Shaping a nanobody interface against a Methylobacterium DUF3489 protein

The starting design was a 125-residue nanobody whose three binding loops, CDR1 to CDR3, lay around the first helix and nearby loops of a DUF3489 domain-containing protein from an unclassified Methylobacterium. All structures and binding effects described here were predicted by computation, and none was measured.

Target sequence: MTKQARLLALLQRPEGATLAQLMTSTGWLAHSTRAALTRLRQAGHLITRSTSQHGEGTYHIAAEAPCSTPANR

Starting nanobody: QVQLQESGGGLVQAGGSLRLSCAASGRTDSIFNMGWFRQAPGKEREFVATINLVIDYTYYTDSVKGRFTISRDNAKNTVYLQMNSLKPDDTAVYYCAAKVDVRGGYYREENYDYWGQGTQVTVSS

This is the structural model for those sequences.
């Protein structure tokens, strides 16, 4: 599995991943990691960023949640 | 090609435990996620749990959190589902599934490429 597969696995977690987590998993510097996120977006992955209350960005691949609530009727 | 074989199903009393196994063979180095789905009679097949084989991340549907644990055996390409505190509502055929494609989410059955034949779990009251 490639370093790109590692990024995708982290981004698909419900909590997503911070830039630091992505850098640690790949061994890449911040610039290279951001460039990889751009290439994934260009390839069609729906990567979004949200900001924690401490200002740290969390990157996430948007996916539909499992059907876990009966109220989705 | 990937082949999946489930085992470990059976009849168990409510409150009991059961451990399911799923052995993968073939091109197992291509598998991105392995997961468990279940189908009770007259219901749609539903997501239960998944493990990502690249980073070992696990995820569970809400109704099984704290009771079920998915894990893997690194040496044998086998994934386990430890089911504790079983309830009659857990009665279903449990299917192992393998996702090779890195695209898409891991909780939708249409994103899984290979499927086992299923193993019956029956929880009596």
């Amino acid at each position: 599995m490639t370093k790109q597969a590692r990024l995708l696995a982290l981004l698909q977690r419900p909590e997503g991943a911070t830039l630091a987590q992505l850098m640690t998993s790949t061994g890449w510097l911040a610039h290279s990691t951001r460039a990889a996120l751009t290439r994934l977006r260009q390839a069609g992955h729906l990567i979004t960023r949200s900001t924690s209350q401490h200002g740290e960005g969390t990157y996430h691949i948007a996916a539909e949640a499992p059907c876990s609530t009966p109220a989705n009727r | 090609q990937v082949q999946l074989q489930e085992s470990g199903g059976g009849l168990v009393q409510a409150g009991g435990s059961l451990r399911l196994s799923c052995a993968a063979s073939g091109r197992t180095d291509s598998i991105f996620n392995m997961g468990w789905f279940r189908q009770a009679p007259g219901k749609e097949r539903e997501f239960v749990a998944t493990i990502n084989l690249v980073i070992d991340y696990t995820y569970y549907t809400d109704s099984v959190k704290g009771r079920f644990t998915i894990s893997r055996d690194n040496a044998k390409n086998t994934v386990y589902l430890q089911m504790n505190s079983l309830k009659p509502d857990d009665t279903a055929v449990y299917y192992c599934a393998a996702k090779v494609d890195v695209r898409g989410g891991y909780y939708r059955e249409e994103n899984y490429d290979y499927w086992g034949q299923g193993t019956q779990v029956t929880v009596s009251s």

Residues are numbered sequentially along each chain, without an antibody numbering scheme. In CDR1, Phe32 rested on the target helix at Ala5, Leu8 and Ala9. In CDR2, Val54 met target Met1 and Arg6, and Ile55 met target Ala9 and Leu10. Binder Tyr57 lay along the target loop of Arg13, Pro14 and Glu15, hydrogen bonding to the glutamate, while binder Tyr59 leaned on the proline.

In CDR3, Val102 touched target Leu8 and made a backbone hydrogen bond to target Gln12. Binder Arg103, Tyr106, Tyr107 and Arg108 spread the interface toward target His45 and Ala63 to Pro66. This design was the first reference, the best so far against which each variant was compared.

With alanine in place of Val54 and glutamine in place of Tyr107, the target was predicted to find the binder an essentially unchanged partner. Ala54 kept the contacts with target Met1 and Arg6 and added Ala5. Gln107 let go of target Ala63 and Pro66, and the hydrogen bonds from binder Tyr57 and Tyr106 also disappeared. These losses were apparently cheap or offset, and the reference stayed.

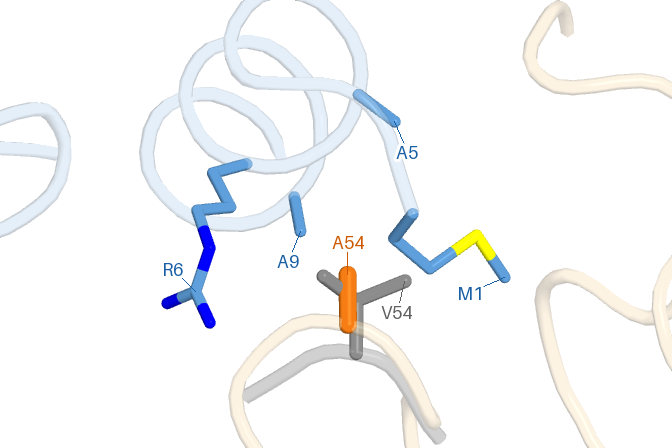
Alanine in place of Val54 near target Met1, Ala5 and Arg6, with the old side chain gray, the new one orange and target residues blue. Each close-up shows one of several predicted models, with close polar atoms joined by dashes; the description keeps to bonds found in a majority of the models.

Given proline in place of Ile31 and asparagine in place of Tyr57, the binder was expected to bind far worse. No reliable pose emerged. Ile31 had only grazed target Met1, whereas Tyr57 had covered target Arg13 to Glu15. Losing that broad ring was a plausible cause, although proline might also have distorted CDR1.

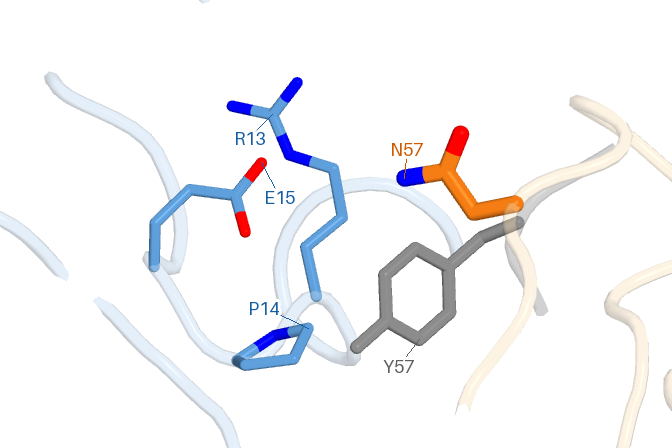
Asparagine in place of Tyr57, beside target Arg13, Pro14 and Glu15.

The variant with serine in place of Asp29 showed no real change in computed affinity. Both side chains merely brushed target Met1, so the negative charge seemed to contribute little, and the substitution was not retained.

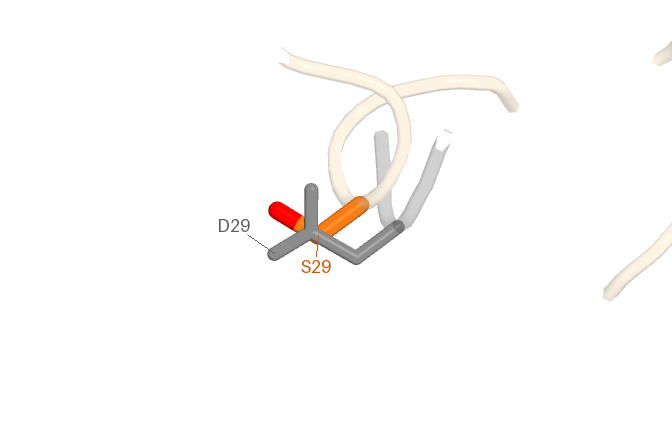
Serine in place of Asp29, with no target residue near enough to be drawn.

As for phenylalanine in place of Tyr59, predicted binding was about the same. The ring still lay against target Pro14 and now reached Pro66 too. Aromatic faces sit well against proline, and the hydroxyl appeared dispensable. The reference kept its tyrosine.

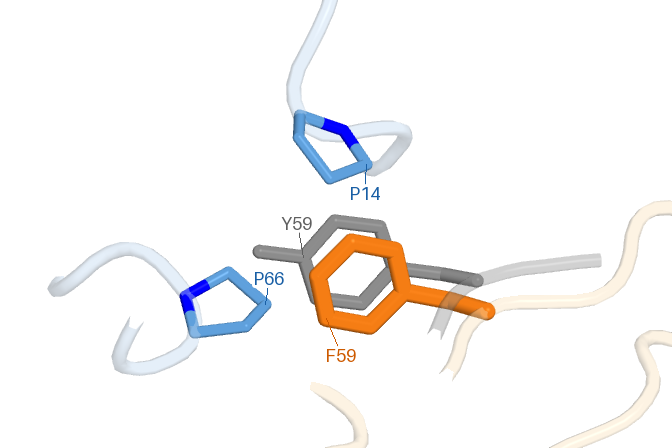
Phenylalanine in place of Tyr59, with target Pro14 and Pro66.

Phenylalanine in place of Ile31, valine in place of Arg103, serine in place of Tyr106 and asparagine in place of Arg108 were tried together, and modelled binding dropped. Phe31 found no lasting contact. The shorter CDR3 side chains gave up hydrogen bonds to the backbone of target Ala43 and Gln12, close contact with His45 and the salt bridge to Glu64. The cost could not be assigned to any one substitution.

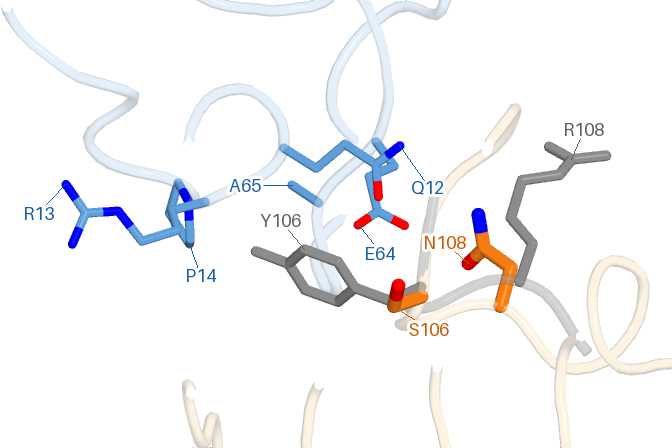
Serine in place of Tyr106 and asparagine in place of Arg108, near target Gln12 and Glu64.

When threonine was engineered in place of Tyr106 and asparagine in place of Tyr107, the prediction was a far looser partner for the target. The binder could not be placed with confidence. The tyrosines had covered target Gln12, Ala63 and Pro66. Since Tyr107 had been replaced earlier without net harm, suspicion fell on the loss of both rings or on the particular replacements.

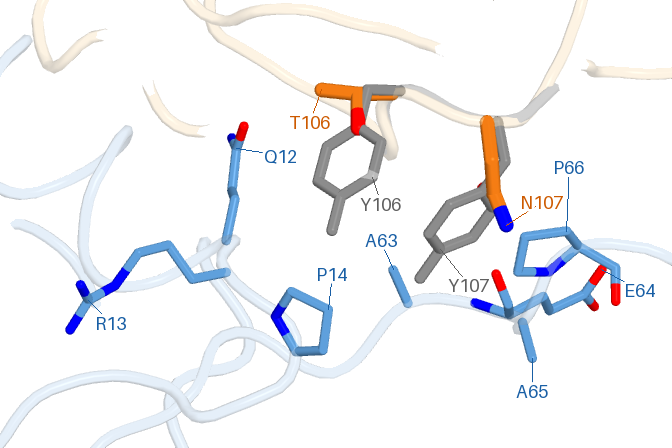
Threonine in place of Tyr106 and asparagine in place of Tyr107, laid onto the reference pose near target Gln12, Ala63 and Pro66.

A binder given alanine in place of Val54 and phenylalanine in place of Tyr59 was predicted to bind much as before. Ala54 again added target Ala5, and Phe59 stayed on target Pro14. Binder Tyr106 lost its hydrogen bond to the target backbone, again suggesting that this bond mattered little. The starting design remained the reference.

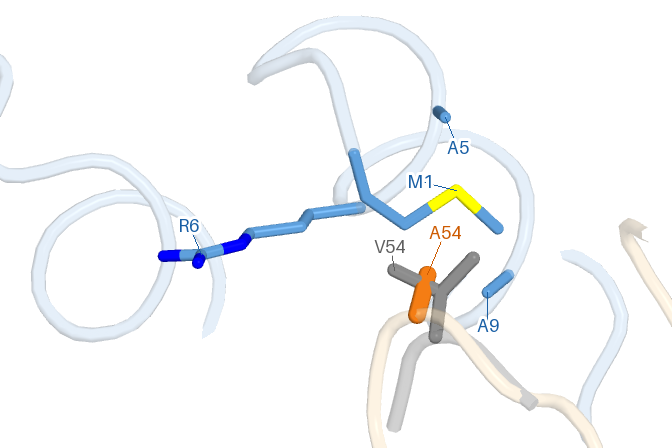
Alanine in place of Val54, among target Met1, Ala5, Arg6 and Ala9.

The variant with tyrosine in place of Val54 showed a gain in predicted affinity. Where valine had met target Met1 and Arg6, the ring lay across Thr2, Ala5 and Arg6, probably covering more of the start of the helix. This variant became the reference.

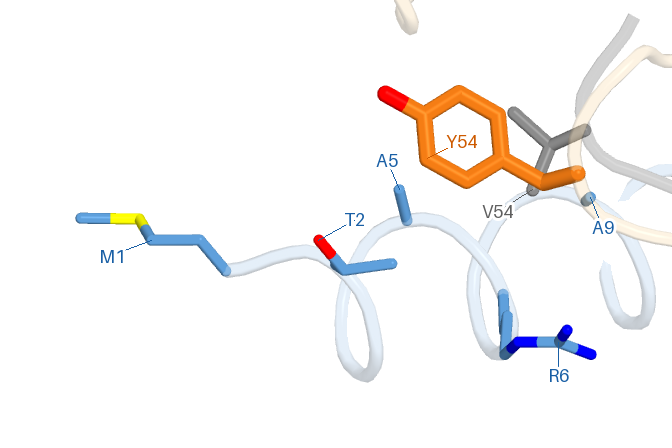
Tyrosine in place of Val54, with target Thr2, Ala5 and Arg6.

In the case of tyrosine in place of Arg103 and methionine in place of Gly105, computed binding improved. Tyr103 gave up the hydrogen bond to target Ala43 but kept His45 and gained Leu8. Met105 reached target Gln12 and Ala63, whereas glycine had only skimmed Glu64. Either could have helped by burying nonpolar surface, and both were carried forward.

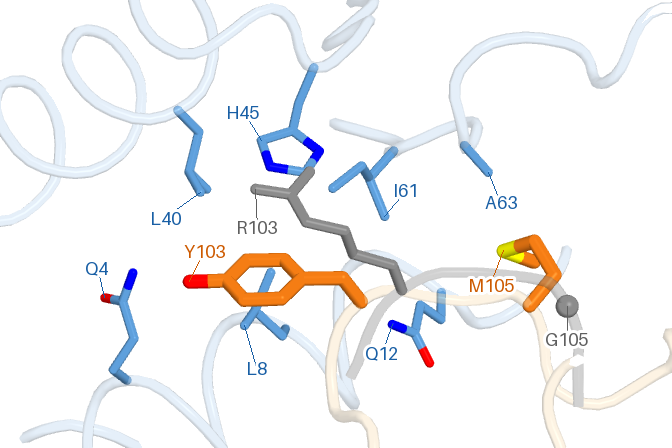
Tyrosine in place of Arg103 and methionine in place of Gly105, near target Leu8, Gln12, His45 and Ala63.

Alanine in place of Tyr54 was tried with histidine in place of Tyr106, and modelled binding fell sharply. The pose shifted, leaving Ala54 with target Met1 alone instead of Thr2, Ala5 and Arg6. His106 scarcely reached target Gln12, and binder Met105 lost its hold on that residue too. Weakening two loops at once may have unseated the binder.

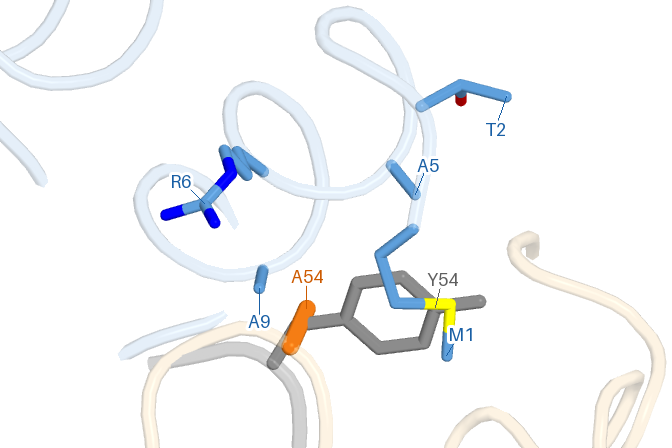
Alanine in place of Tyr54, near target Met1, Thr2, Ala5 and Arg6.

With leucine in place of Tyr54 and phenylalanine in place of Ile55, the target was predicted to find the binder a much looser partner. There was no dependable pose to inspect. Ile55 had fitted against target Arg6, Ala9 and Leu10, where a rigid ring may have been too bulky, but that effect could not be separated from the loss of Tyr54.

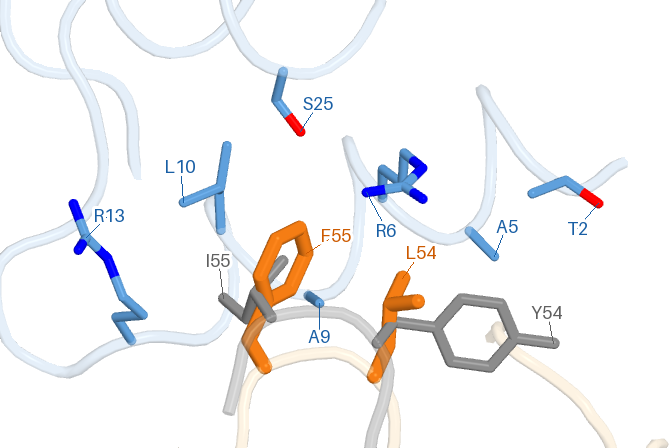
Leucine in place of Tyr54 and phenylalanine in place of Ile55, near target Ala5, Arg6, Ala9 and Leu10.

Given phenylalanine in place of Tyr103, glycine in place of Met105, histidine in place of Tyr106 and glycine in place of Glu110, the binder was expected to bind better. Phe103 added target Leu40 to Leu8 and His45, a largely nonpolar patch suited to a plain ring. Positions 105 and 106 lost their close contacts, and position 110 had no steady contact before or after. Elsewhere, binder Ile55 gained target Arg13, and binder Arg108 regained its salt bridge to target Glu64. The credit could not be divided, and all four substitutions entered the reference.

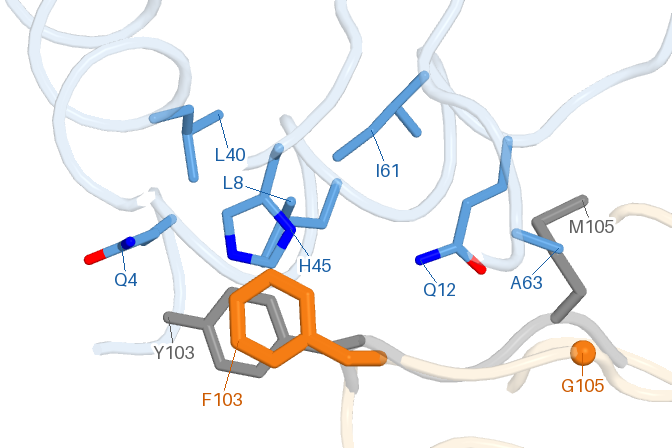
Phenylalanine in place of Tyr103 and glycine in place of Met105, with target Leu8, Leu40, His45 and Ala63.

The variant with alanine in place of Tyr54 and isoleucine in place of Val102 gained in computed affinity. Ile102 kept target Leu8 and the backbone hydrogen bond to Gln12, while extending to Gln4 and Ala5. Ala54 exchanged target Thr2 and Ala5 for Met1 and kept Arg6. Because alanine had never accompanied a gain before, the slightly longer isoleucine was the likelier contributor, though it was not tested alone. Both were kept.

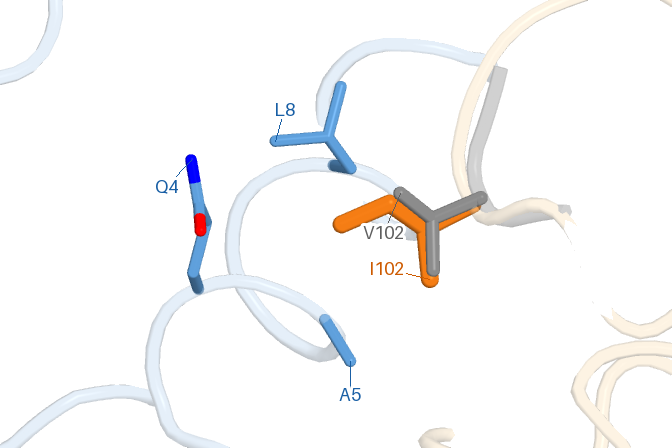
Isoleucine in place of Val102, beside target Gln4, Ala5 and Leu8.

As for aspartate in place of Asn52 and histidine in place of Ile102, predicted binding suffered badly. No convincing complex formed. A polar ring may have fitted poorly where isoleucine had met target Gln4, Ala5 and Leu8. Asn52 had only brushed target Ala9, but a charge near that nonpolar surface could also have been costly.

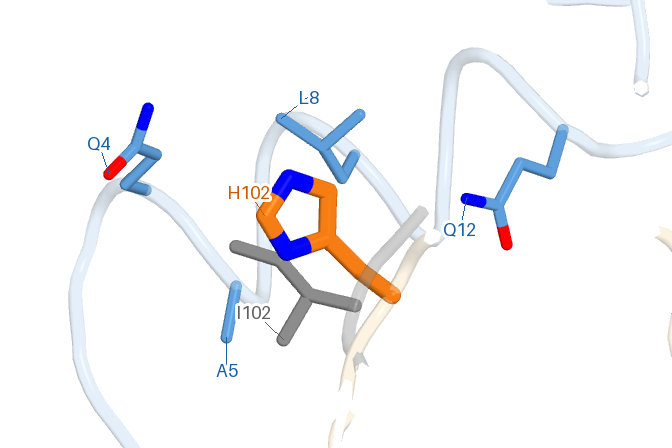
Histidine in place of Ile102, laid onto the reference pose beside target Gln4, Ala5, Leu8 and Gln12.

Tyrosine in place of Ile31, tyrosine in place of Asn52, phenylalanine in place of Leu53 and leucine in place of Phe103 were tried together, and modelled binding dropped steeply. The pose was too uncertain for contacts to explain why. Rings at positions that had only grazed target Met1 or Ala9 might have crowded the loops, and leucine might have covered target Leu8, Leu40 and His45 less fully.

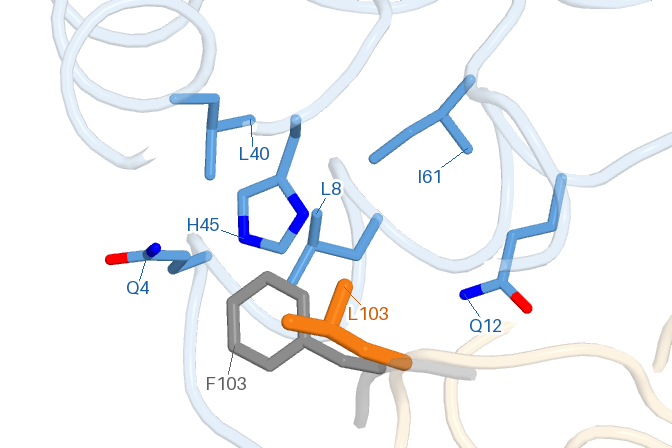
Leucine in place of Phe103, near target Leu8, Leu40 and His45.

With isoleucine in place of Leu53, proline in place of Ala54, leucine in place of Ile55 and tyrosine in place of Phe103, the target was predicted to have a far looser partner. Ile53 lost a faint touch on target Met1, Pro54 lost target Arg6, and Leu55 lost target Arg6 and Arg13. Tyr103 retained all the neighbours of phenylalanine, so the contacts pointed toward CDR2 as the source of the damage.

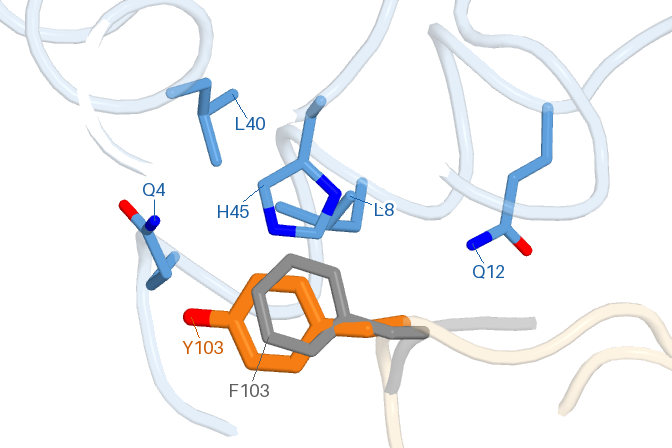
Tyrosine in place of Phe103, with target Leu8, Leu40 and His45.

Given only proline in place of Ala54, the binder was expected to bind worse. Proline kept target Arg6 and traded Met1 for Ala5, while binder Ile102 lost its own contact with that alanine. Proline restricts the backbone, and it may have altered how the loops shared the helix. The reference stood.

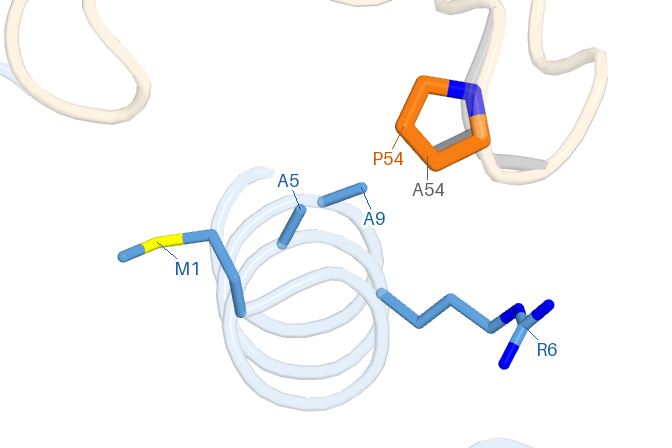
Proline in place of Ala54, near target Met1, Ala5 and Arg6.

The variant with serine in place of Phe103 showed a loss in predicted affinity. The small polar side chain left target Leu8 and Leu40 and only skimmed Gln12 and His45, and binder Ile102 again slipped off target Ala5. This single substitution suggested that the ring both covered the nonpolar patch and steadied its neighbour.

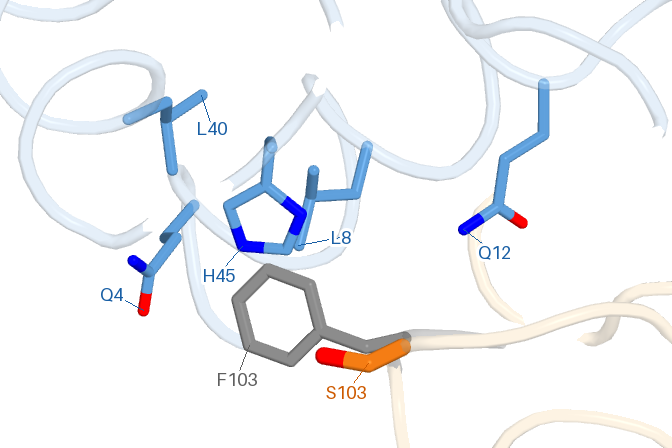
Serine in place of Phe103, near target Leu8, Gln12, Leu40 and His45.

The best design overall was therefore the reference established when Ala54 and Ile102 entered together, and its predicted binding was far better than that of the start. It carried alanine in place of Val54, isoleucine in place of Val102, phenylalanine in place of Arg103, histidine in place of Tyr106 and glycine in place of Glu110. Its interface was modelled with confidence.

Final nanobody: QVQLQESGGGLVQAGGSLRLSCAASGRTDSIFNMGWFRQAPGKEREFVATINLAIDYTYYTDSVKGRFTISRDNAKNTVYLQMNSLKPDDTAVYYCAAKVDIFGGHYREGNYDYWGQGTQVTVSS

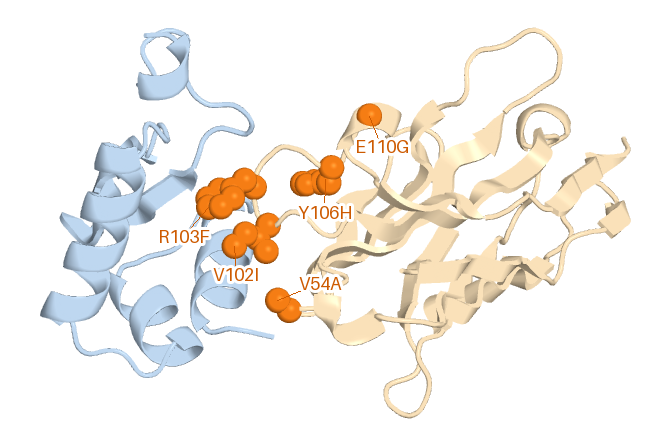
The final complex, with the target pale blue, the binder pale orange and side chains that differ from the start as orange spheres.

For this target, the predictions favored close nonpolar cover of the first helix. Binder Phe32, which was never varied, sat over target Ala5, Leu8 and Ala9. Branched aliphatic side chains at binder positions 55 and 102, isoleucine in both cases, held the same helix, with a backbone hydrogen bond from 102 to target Gln12. An aromatic ring at binder position 103 suited target Leu8, Leu40 and His45, while tyrosine at binder position 57 and either tyrosine or phenylalanine at 59 suited the loop around target Pro14. Binder position 54 accepted alanine or tyrosine, depending on the accompanying substitutions, and the best design needed no close contacts from positions 105 to 108.

The predictions most directly disfavored proline at binder position 54 and serine at 103. With less certainty, because the substitutions came in groups, they also argued against a bulky ring at 55, a small polar residue at 57, histidine at 102, added charge or bulk at 52, and small polar residues at 106 and 107 together.